Designing an antibody against 4a-hydroxytetrahydrobiopterin dehydratase

A tyrosine on a beta strand marks this site on 4a-hydroxytetrahydrobiopterin dehydratase from Pseudomonadota. Around it lie a helix, loops and strands rich in polar side chains.

Target sequence: MTRPIKSSNINGKRLTGVELSDGLARCHAWNYDAIRGGTISRVFEFSNFRVAFAFMTQVAFAADKRAHHPEWSNTYARVEVTLTTHDVGGLSIADIEFALSIDKIFEVFIPTVRR

Starting antibody Fv: VH: QVQLVQSGAEVKKPGSSVKVSCKASGGTISNSFLSWVRQAPGQGLEWMGWIVASQEVTNYAQKFQGRVIITADESSNTAYMELNSLKSEDTAVYYCAKDIYYYDSSGTLTSNAGFAIWGQGTMVTVSS VL: DIVLTQTPLSLPVSLGDQASISCRSSQSLLYSKGNNLLHWYLQKPGQSPKLLIYKASNRFSGVPDRFSGSGSGTDFTLKISRVEAEDLGVYFCSQTLNNQGITFGAGTKLELK

Modelled complex:
């Protein structure tokens, strides 16, 4: 039996139990919500719109390369990112790995001095 | 209407473990955050972790990672917190507390609305 | 961890006074438009904490309208317009912006002069 590449195998399985708990601990700055079978979200704040947009551009390139896209919004210097895997009705390893990639991207934009 | 009733006070020796229960009535524990929060005598509140039983997911504060185990039994509507390798500094009242989902003014279902329901607390005393 | 600093730590009052308690966060608690994930609790002597205000400004069910919360971002205030005897106790702020690292302020004891 042949399954389309876009089925449950594209993003793996829905994480539950220990696998979900361990995944969340790896991205400890991301907020978990049980809505829609599970989401993770994070708010990123920047000094101005240009920096926020540059961050979003880098995240967009990562999303395209991964074939996994965020639900997100931007208001001036603020970016809200939510990750979930619609195919599995919750969180998959793709969400965890993308969250880690986004965190790494954000570190490039963090100023060295905070007010 | 939801109530959380915890197991009774315990006296423990250093190096031992304690397991506190939290039974819910008037509502299920399954579909929201159930947290454990402790308060040492004369001190403030310290979050230890949560469980979402329906998702079989737990999360622990870094301070307690490796020492705390939070579980739930949906059939008995009961959550448990086990704290291992007890020290005198673990002497505290241990609370279970429950988040409740709310629709906000925009009609969006929201979580992280704080701890709406608290158990009565369980005193755990660790003494040599 | 997100640090919450409450001031004052002790607030002596007479009944009928207005009371004001501050909570300052080490980072912004704004999750979305108007949704600051900052909550206020009252713990009366010998009792469990009780939720008063959620998301900075929303009174929880059964909380009298003499309680109000305000603020956004990093600075938050709880006000009691006319203190009653039942309002005495310790007030805590708490944040759930990062629910993998929930934290509380140290508390403010509201007590009679």
């Amino acid at each position: 039996m042949t399954r389309p590449i876009k089925s449950s195998n594209i993003n793996g399985k829905r994480l539950t139990g220990v696998e979900l708990s361990d995944g969340l601990a790896r991205c400890h700055a991301w907020n978990y919500d049980a809505i829609r079978g599970g989401t993770i979200s994070r708010v990123f704040e920047f000094s101005n719109f240009r920096v926020a947009f540059a961050f979003m551009t880098q995240v967009a390139f990562a999303a395209d390369k991964r074939a996994h896209h965020p639900e997100w919004s931007n208001t001036y210097a603020r970016v809200e990112v939510t990750l979930t895997t619609h195919d599995v009705g919750g969180l998959s390893i793709a969400d965890i790995e993308f969250a880690l990639s986004i965190d790494k991207i954000f570190e490039v934009f963090i100023p060295t001095v905070r007010r | 209407q939801v109530q959380l009733v915890q197991s009774g006070a315990e006296v423990k020796k250093p190096g031992s473990s304690v397991k506190v229960s939290c039974k819910a009535s008037g509502g299920t524990i399954s579909n929201s955050f159930l947290s454990w929060v402790r308060q040492a005598p004369g001190q403030g509140l310290e979050w230890m972790g949560w469980i979402v039983a329906s998702q079989e997911v737990t999360n622990y504060a870094q301070k307690f990672q490796g020492r705390v185990i939070i579980t739930a039994d949906e059939s008995s509507n009961t959550a448990y917190m086990e704290l291992n390798s007890l020290k005198s500094e673990d002497t505290a009242v241990y609370y279970c507390a429950k988040d409740i989902y709310y629709y906000d003014s925009s009609g969006t279902l929201t979580s992280n609305a704080g701890f709406a329901i608290w158990g009565q607390g369980t005193m755990v005393t660790v003494s040599s | 961890d997100i640090v919450l600093t409450q001031t004052p730590l002790s607030l002596p009052v007479s009944l009928g006074d207005q009371a004001s308690i501050s909570c300052r966060s080490s980072q912004s608690l704004l999750y979305s438009k108007g949704n600051n994930l900052l909550h206020w609790y009252l713990q009366k002597p010998g009792q469990s904490p009780k939720l008063l205000i959620y998301k900075a400004s929303n009174r929880f069910s059964g909380v009298p309208d003499r309680f109000s919360g305000s603020g956004s971002g990093t600075d938050f205030t709880l006000k009691i317009s006319r203190v009653e005897a039942e309002d005495l106790g310790v007030y805590f702020c708490s944040q759930t912006l990062n629910n993998q690292g929930i934290t509380f302020g140290a508390g403010t004891k509201l007590e009679l002069k």

All structures and outcomes here come from a model's predictions, with nothing measured in the lab. Antibody residues carry H: for the heavy chain or L: for the light, and target residues have no prefix. Numbering runs sequentially along each chain.

At the start, H:Phe33, H:Trp50, H:Val57 and L:Asn99 surround that tyrosine, Tyr32, while both chains hydrogen bond to its neighbor Asn31. Each design is made from, and compared with, the best so far, called the parent sequence.

1. What does H:S111T do in CDR-H3? Prediction: computed binding goes down. Serine hydrogen bonds to Asp33, whereas threonine only grazes it, perhaps because the added methyl turns the hydroxyl away. CDR-H2 also loses contacts with Gly17 and Gly37.

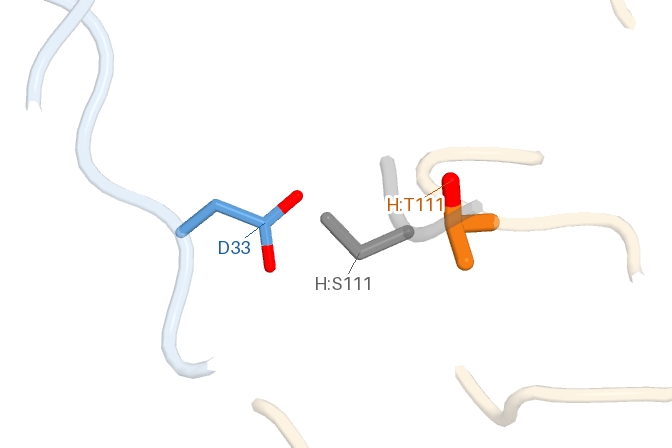
H:S111T beside Asp33, with the old side chain gray, the new one orange and the target blue. These views use one predicted model apiece and draw its polar contacts as dashes; the text follows the consensus of the predictions, so the two can differ.

2. How does H:N112L, one position along, fare? Prediction: it ranks far worse. Leucine cannot reproduce the asparagine side chain's hydrogen bond to Asn31. That loss is a plausible cause, but the model cannot place this antibody reliably, so its new contacts are unknown.

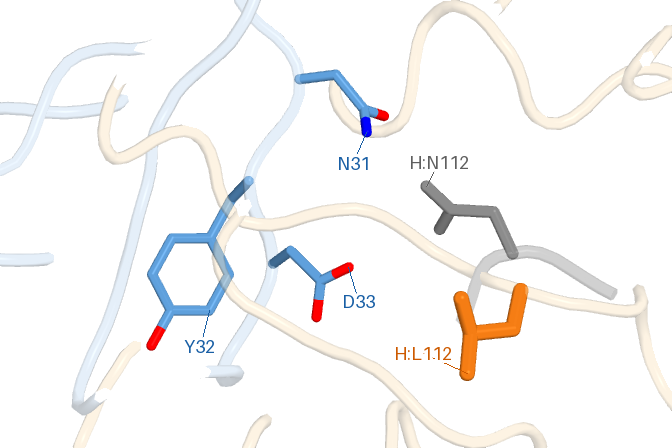
H:N112L, overlaid on the parent's pose, near Asn31, Tyr32 and Asp33.

3. What follows from two light-chain aspartates, L:Y31D + L:N99D? Prediction: the design is much less likely to bind, by the model. In the parent sequence, L:Tyr31 hydrogen bonds to Ser41 and, through its backbone, to Arg78, while L:Asn99 bonds to Asn31 and the Tyr32 backbone. No dependable pose emerges. Burying either new charge may be costly.

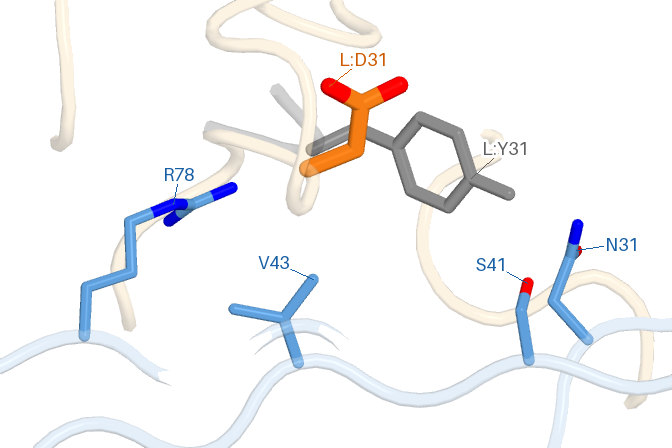
L:Y31D, overlaid on the parent's pose, with Asn31, Ser41, Val43 and Arg78.

4. What about H:W50M + L:N99L, both beside Tyr32? Prediction: computed binding falls sharply. Methionine replaces a broad ring resting against Tyr32, and leucine removes the amide that bonds to Asn31 and the Tyr32 backbone. Either loss could matter, and the modelled complex is too uncertain to separate them.

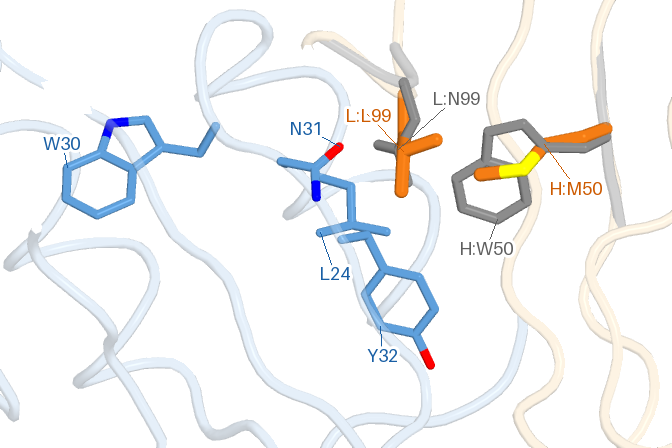
H:W50M + L:N99L, overlaid on the parent's pose, with Leu24, Trp30, Asn31 and Tyr32.

5. Where does H:T58L + L:Y31H land? Prediction: far below the parent sequence. H:Thr58 holds Ser21 on the helix through both backbone and side chain, and leucine lacks the hydroxyl. Histidine may be too short to reach Ser41 as L:Tyr31 does. Without a trustworthy pose, both explanations remain guesses.

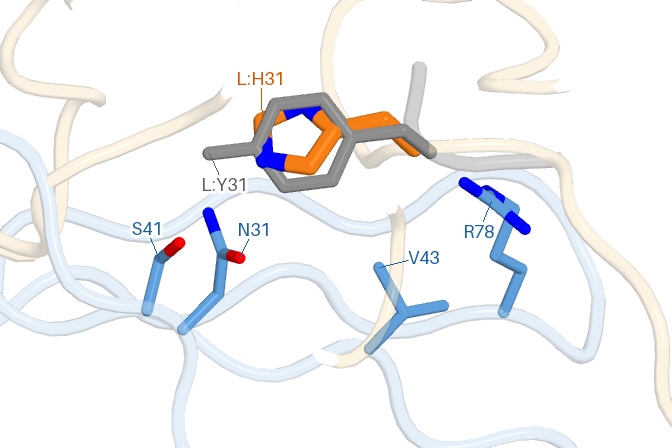
L:Y31H, overlaid on the parent's pose, near Ser41, Val43 and Arg78.

6. What happens with H:F33S + L:S32R? Prediction: the effect is strongly negative. The first mutation takes an aromatic ring away from Tyr32. The second puts a long, positive side chain where serine only brushes Arg78 and Glu80. The model settles on no clear arrangement, and this pair cannot tell us which mutation is responsible.

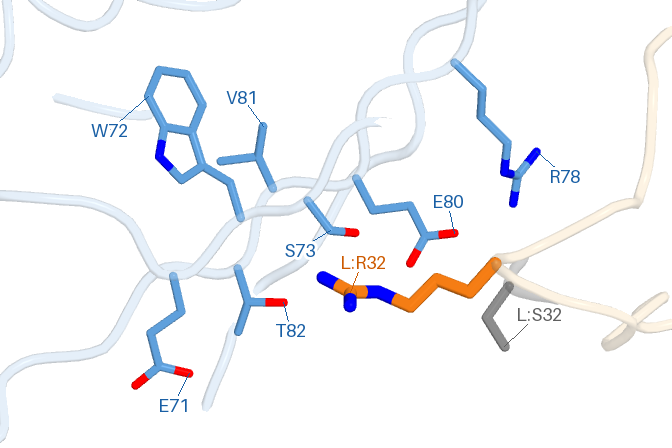
L:S32R, overlaid on the parent's pose, near Arg78, Glu80 and Thr82.

7. Does H:L109T in CDR-H3 change anything? Prediction: it ranks worse. Leucine rests against Ile35, which the shorter, more polar threonine hardly reaches, so a hydrophobic contact is probably weakened. H:Gln55 also loses its contact with Gly37.

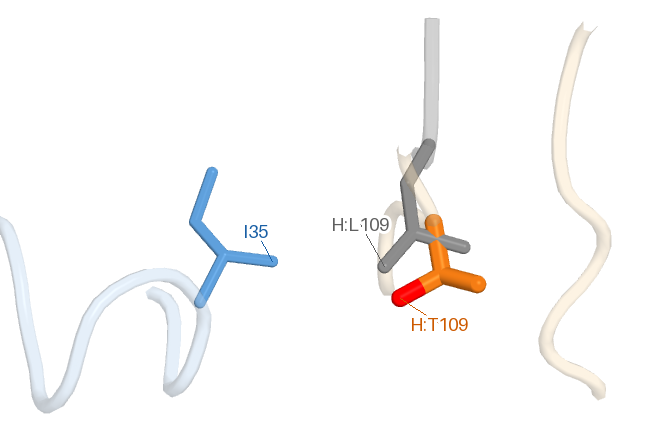
H:L109T next to Ile35.

8. How does the same loop take H:Y101T + H:N112D? Prediction: computed binding drops. H:Tyr101 skims Ala34 and H:Asn112 bonds to Asn31, but neither replacement keeps a consistent target contact. The bond from H:Ser111 to Asp33 and the contact of H:Gln55 with Gly37 also disappear, suggesting a wider loosening.

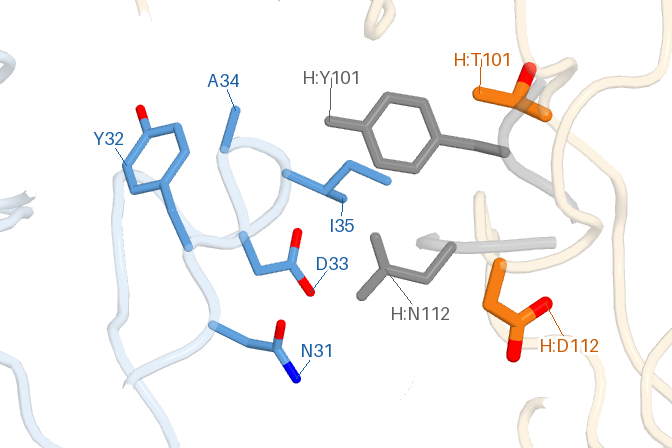
H:Y101T + H:N112D with the target stretch from Asn31 to Ile35.

9. What if two amides become hydrophobic, in H:Q55F + L:N98V? Prediction: binding is much less likely, by the model. H:Gln55 hydrogen bonds to Arg14 and lies against Gly37, while L:Asn98 bonds to the His28 backbone. Neither new side chain can make those bonds, which may explain the result, though there is no reliable structure to check.

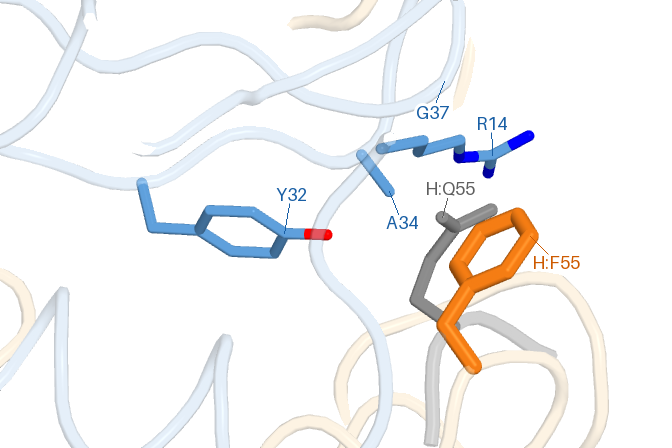
H:Q55F, overlaid on the parent's pose, near Arg14, Tyr32, Ala34 and Gly37.

10. What does L:L30E do next to Arg78? Prediction: the effect is negative. Glutamate keeps leucine's packing and backbone hydrogen bond with Arg78, but no salt bridge appears despite the opposite charges. The one lost contact is in the other chain, between H:Gln55 and Gly37, so the contacts explain little here.

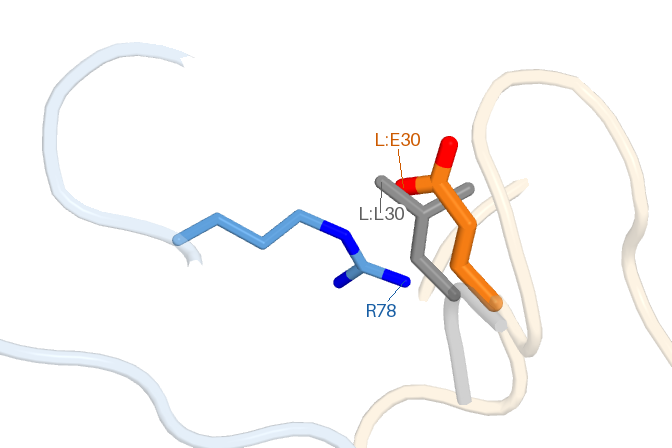
L:L30E beside Arg78.

11. How does L:Y31F + L:L97V compare? Prediction: it ranks better and becomes the parent sequence. Phenylalanine gives up the hydrogen bond to Ser41 and instead nestles against Asn31, Ser41 and Val43, keeping its backbone bond to Arg78. L:Val97 makes a backbone hydrogen bond to Asn31, which leucine only grazes. New backbone bonds also join L:Thr96 to Asn31 and L:Lys33 to Glu80, while L:Leu30 loses its bond to Arg78 and H:Gln55 leaves Gly37. The light chain seems to sit more snugly, though neither mutation can take sole credit.

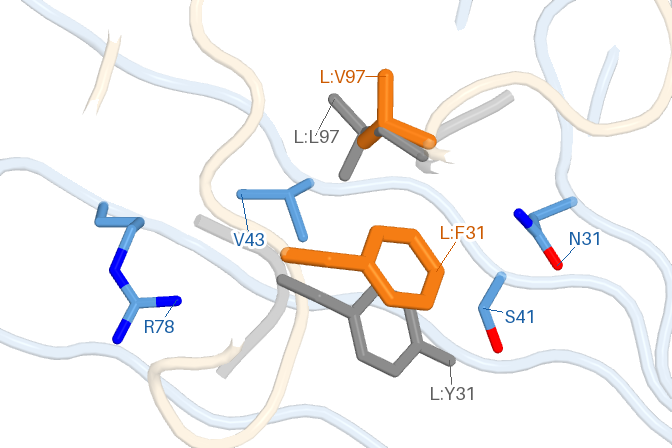
L:Y31F + L:L97V with Asn31, Ser41, Val43 and Arg78.

12. What comes of H:V57Y in CDR-H2? Prediction: computed binding goes down steeply. Valine fits among Leu20, Ser21 and Tyr32. A tyrosine ring is probably too large for that space, although the model offers no firm pose to show a clash.

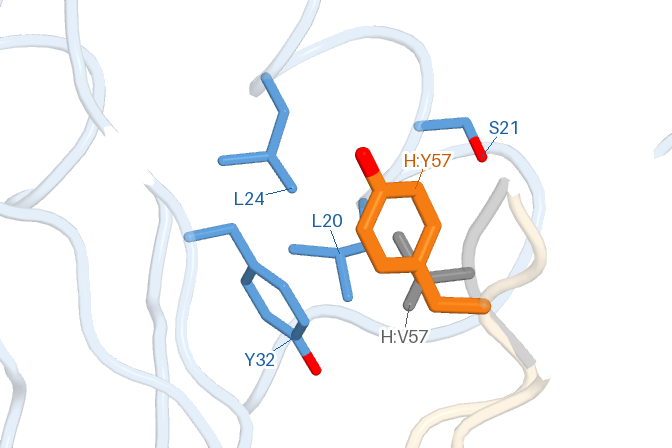
H:V57Y among Leu20, Ser21, Leu24 and Tyr32.

13. And H:S111V? Prediction: it ranks worse. Valine cannot make serine's hydrogen bond and scarcely meets Asp33. Elsewhere, L:Lys33 loses its bond to Glu80 while L:Leu30 regains its bond to Arg78. Since threonine also ranks worse despite having a hydroxyl, branching near the backbone may be the shared problem.

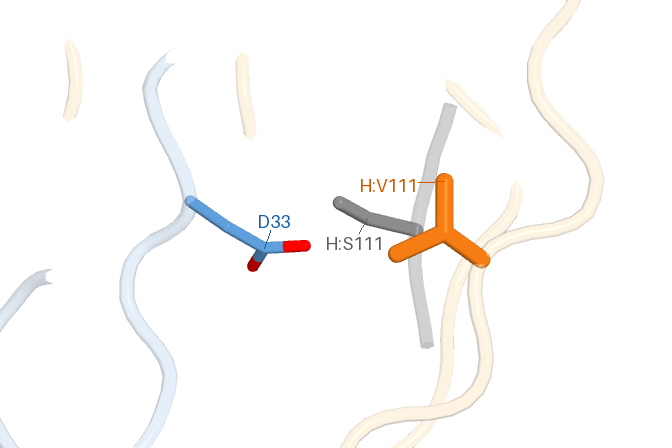
H:S111V beside Asp33.

14. What does L:S32R do alone? Prediction: computed binding goes up, and the mutation joins the parent sequence. Serine only skims Val43, Arg78 and Glu80, whereas arginine lies along Glu80 and hydrogen bonds to Thr82. Its reach and positive charge plausibly suit this acidic spot. This casts suspicion on H:F33S in design 6, although the light chain has also changed since then.

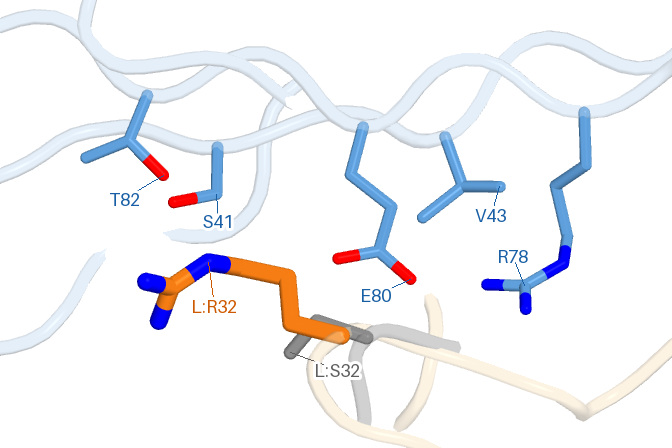
L:S32R with Val43, Arg78, Glu80 and Thr82.

15. What about exchanging aromatics, in H:W50Y + H:Y101W? Prediction: the effect is strongly negative. H:Tyr50 still rests against Tyr32. In the current parent sequence, H:Tyr101 bonds to Asp33 and touches Ile35, and tryptophan keeps only the Ile35 contact. H:Val57 loses Ser21, while H:Ser111 and H:Asn112 gain bonds to Asp33 and Asn31, respectively. These mixed changes do not readily explain so large a drop.

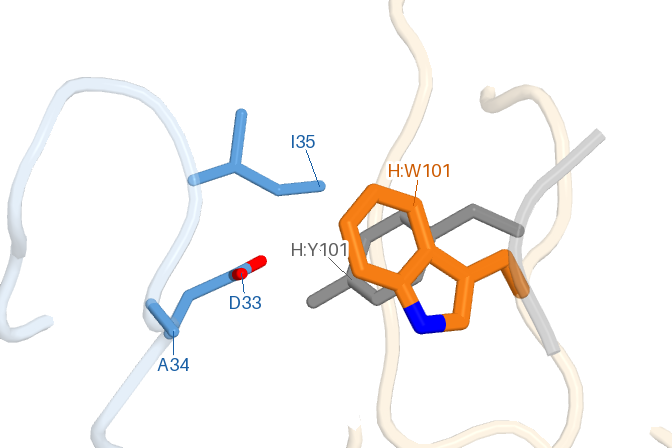
H:Y101W near Asp33, Ala34 and Ile35.

16. How does H:W50F + H:Q55I fare? Prediction: it ranks far worse. Phenylalanine offers Tyr32 a smaller ring, and isoleucine cannot make glutamine's side-chain bond to Arg14. The pose is too uncertain to show whether the backbone bond from H:Gln55 to Gly17 survives, and either mutation could be responsible.

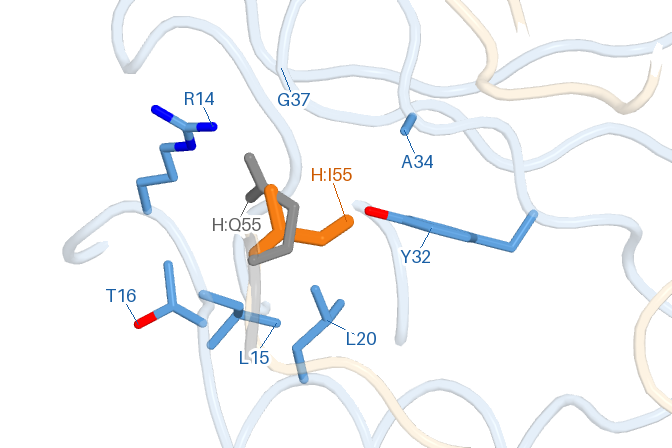
H:Q55I, overlaid on the parent's pose, near Arg14, Leu20, Tyr32 and Gly37.

17. What does L:Q100R do in CDR-L3? Prediction: the design is far less likely to bind, by the model. Glutamine hydrogen bonds to the backbones of Leu24, Cys27 and Trp30. Arginine keeps the first two bonds and the packing against Leu24 and His28, but loses Trp30. Bonds from H:Tyr101 to Asp33 and L:Ser28 to Glu45 also go, though H:Ser111 gains one to Asp33. A compact amide that both donates and accepts probably fits this backbone better.

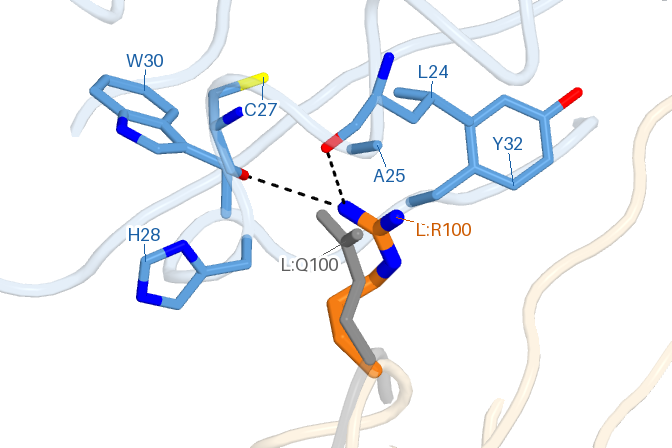
L:Q100R with Leu24, Cys27, His28 and Trp30.

The best overall is design 14, which carries L:Y31F + L:S32R + L:L97V and ranks far better than the start in predicted binding, with a confidently modelled interface.

Final sequence: VH: QVQLVQSGAEVKKPGSSVKVSCKASGGTISNSFLSWVRQAPGQGLEWMGWIVASQEVTNYAQKFQGRVIITADESSNTAYMELNSLKSEDTAVYYCAKDIYYYDSSGTLTSNAGFAIWGQGTMVTVSS VL: DIVLTQTPLSLPVSLGDQASISCRSSQSLLFRKGNNLLHWYLQKPGQSPKLLIYKASNRFSGVPDRFSGSGSGTDFTLKISRVEAEDLGVYFCSQTVNNQGITFGAGTKLELK

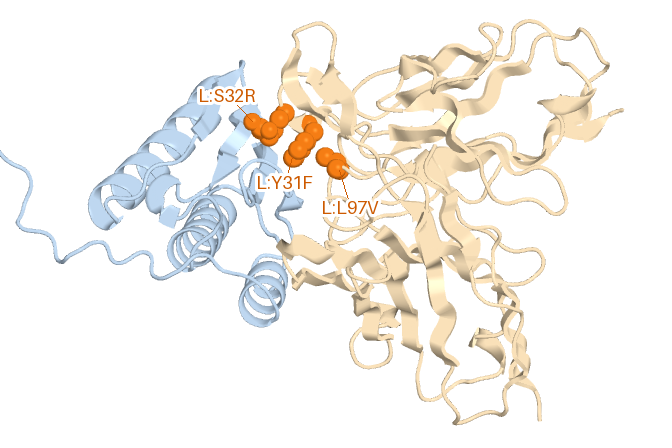
The final complex, with the target pale blue, the antibody pale orange and the side chains that differ from the start as orange spheres.

So what does this target want? On the heavy chain, the predictions favor a hydrophobic cradle for Tyr32, built from aromatic H:Phe33 and H:Trp50 and compact H:Val57. Polar partners surround it: H:Gln55 for Arg14, H:Thr58 for Ser21 and H:Tyr101 for Asp33. Apart from H:Val57, these positions are only mutated in pairs, so their individual importance is inferred.

On the light chain, the predictions favor amides at L:Asn99 and L:Gln100 to bond with the target backbone, and a long, positive L:Arg32 to reach Glu80 and Thr82. They also favor the pairing of L:Phe31, whose ring covers Asn31, Ser41 and Val43, with L:Val97, whose backbone meets Asn31.

The model's results argue against a bulky ring in place of H:Val57, arginine for L:Gln100, glutamate for L:Leu30, and swapping hydrogen-bonding amides for hydrophobic side chains. They also favor leaving H:Leu109, H:Ser111 and H:Asn112 alone, even though none is among the main contacts of the final interface.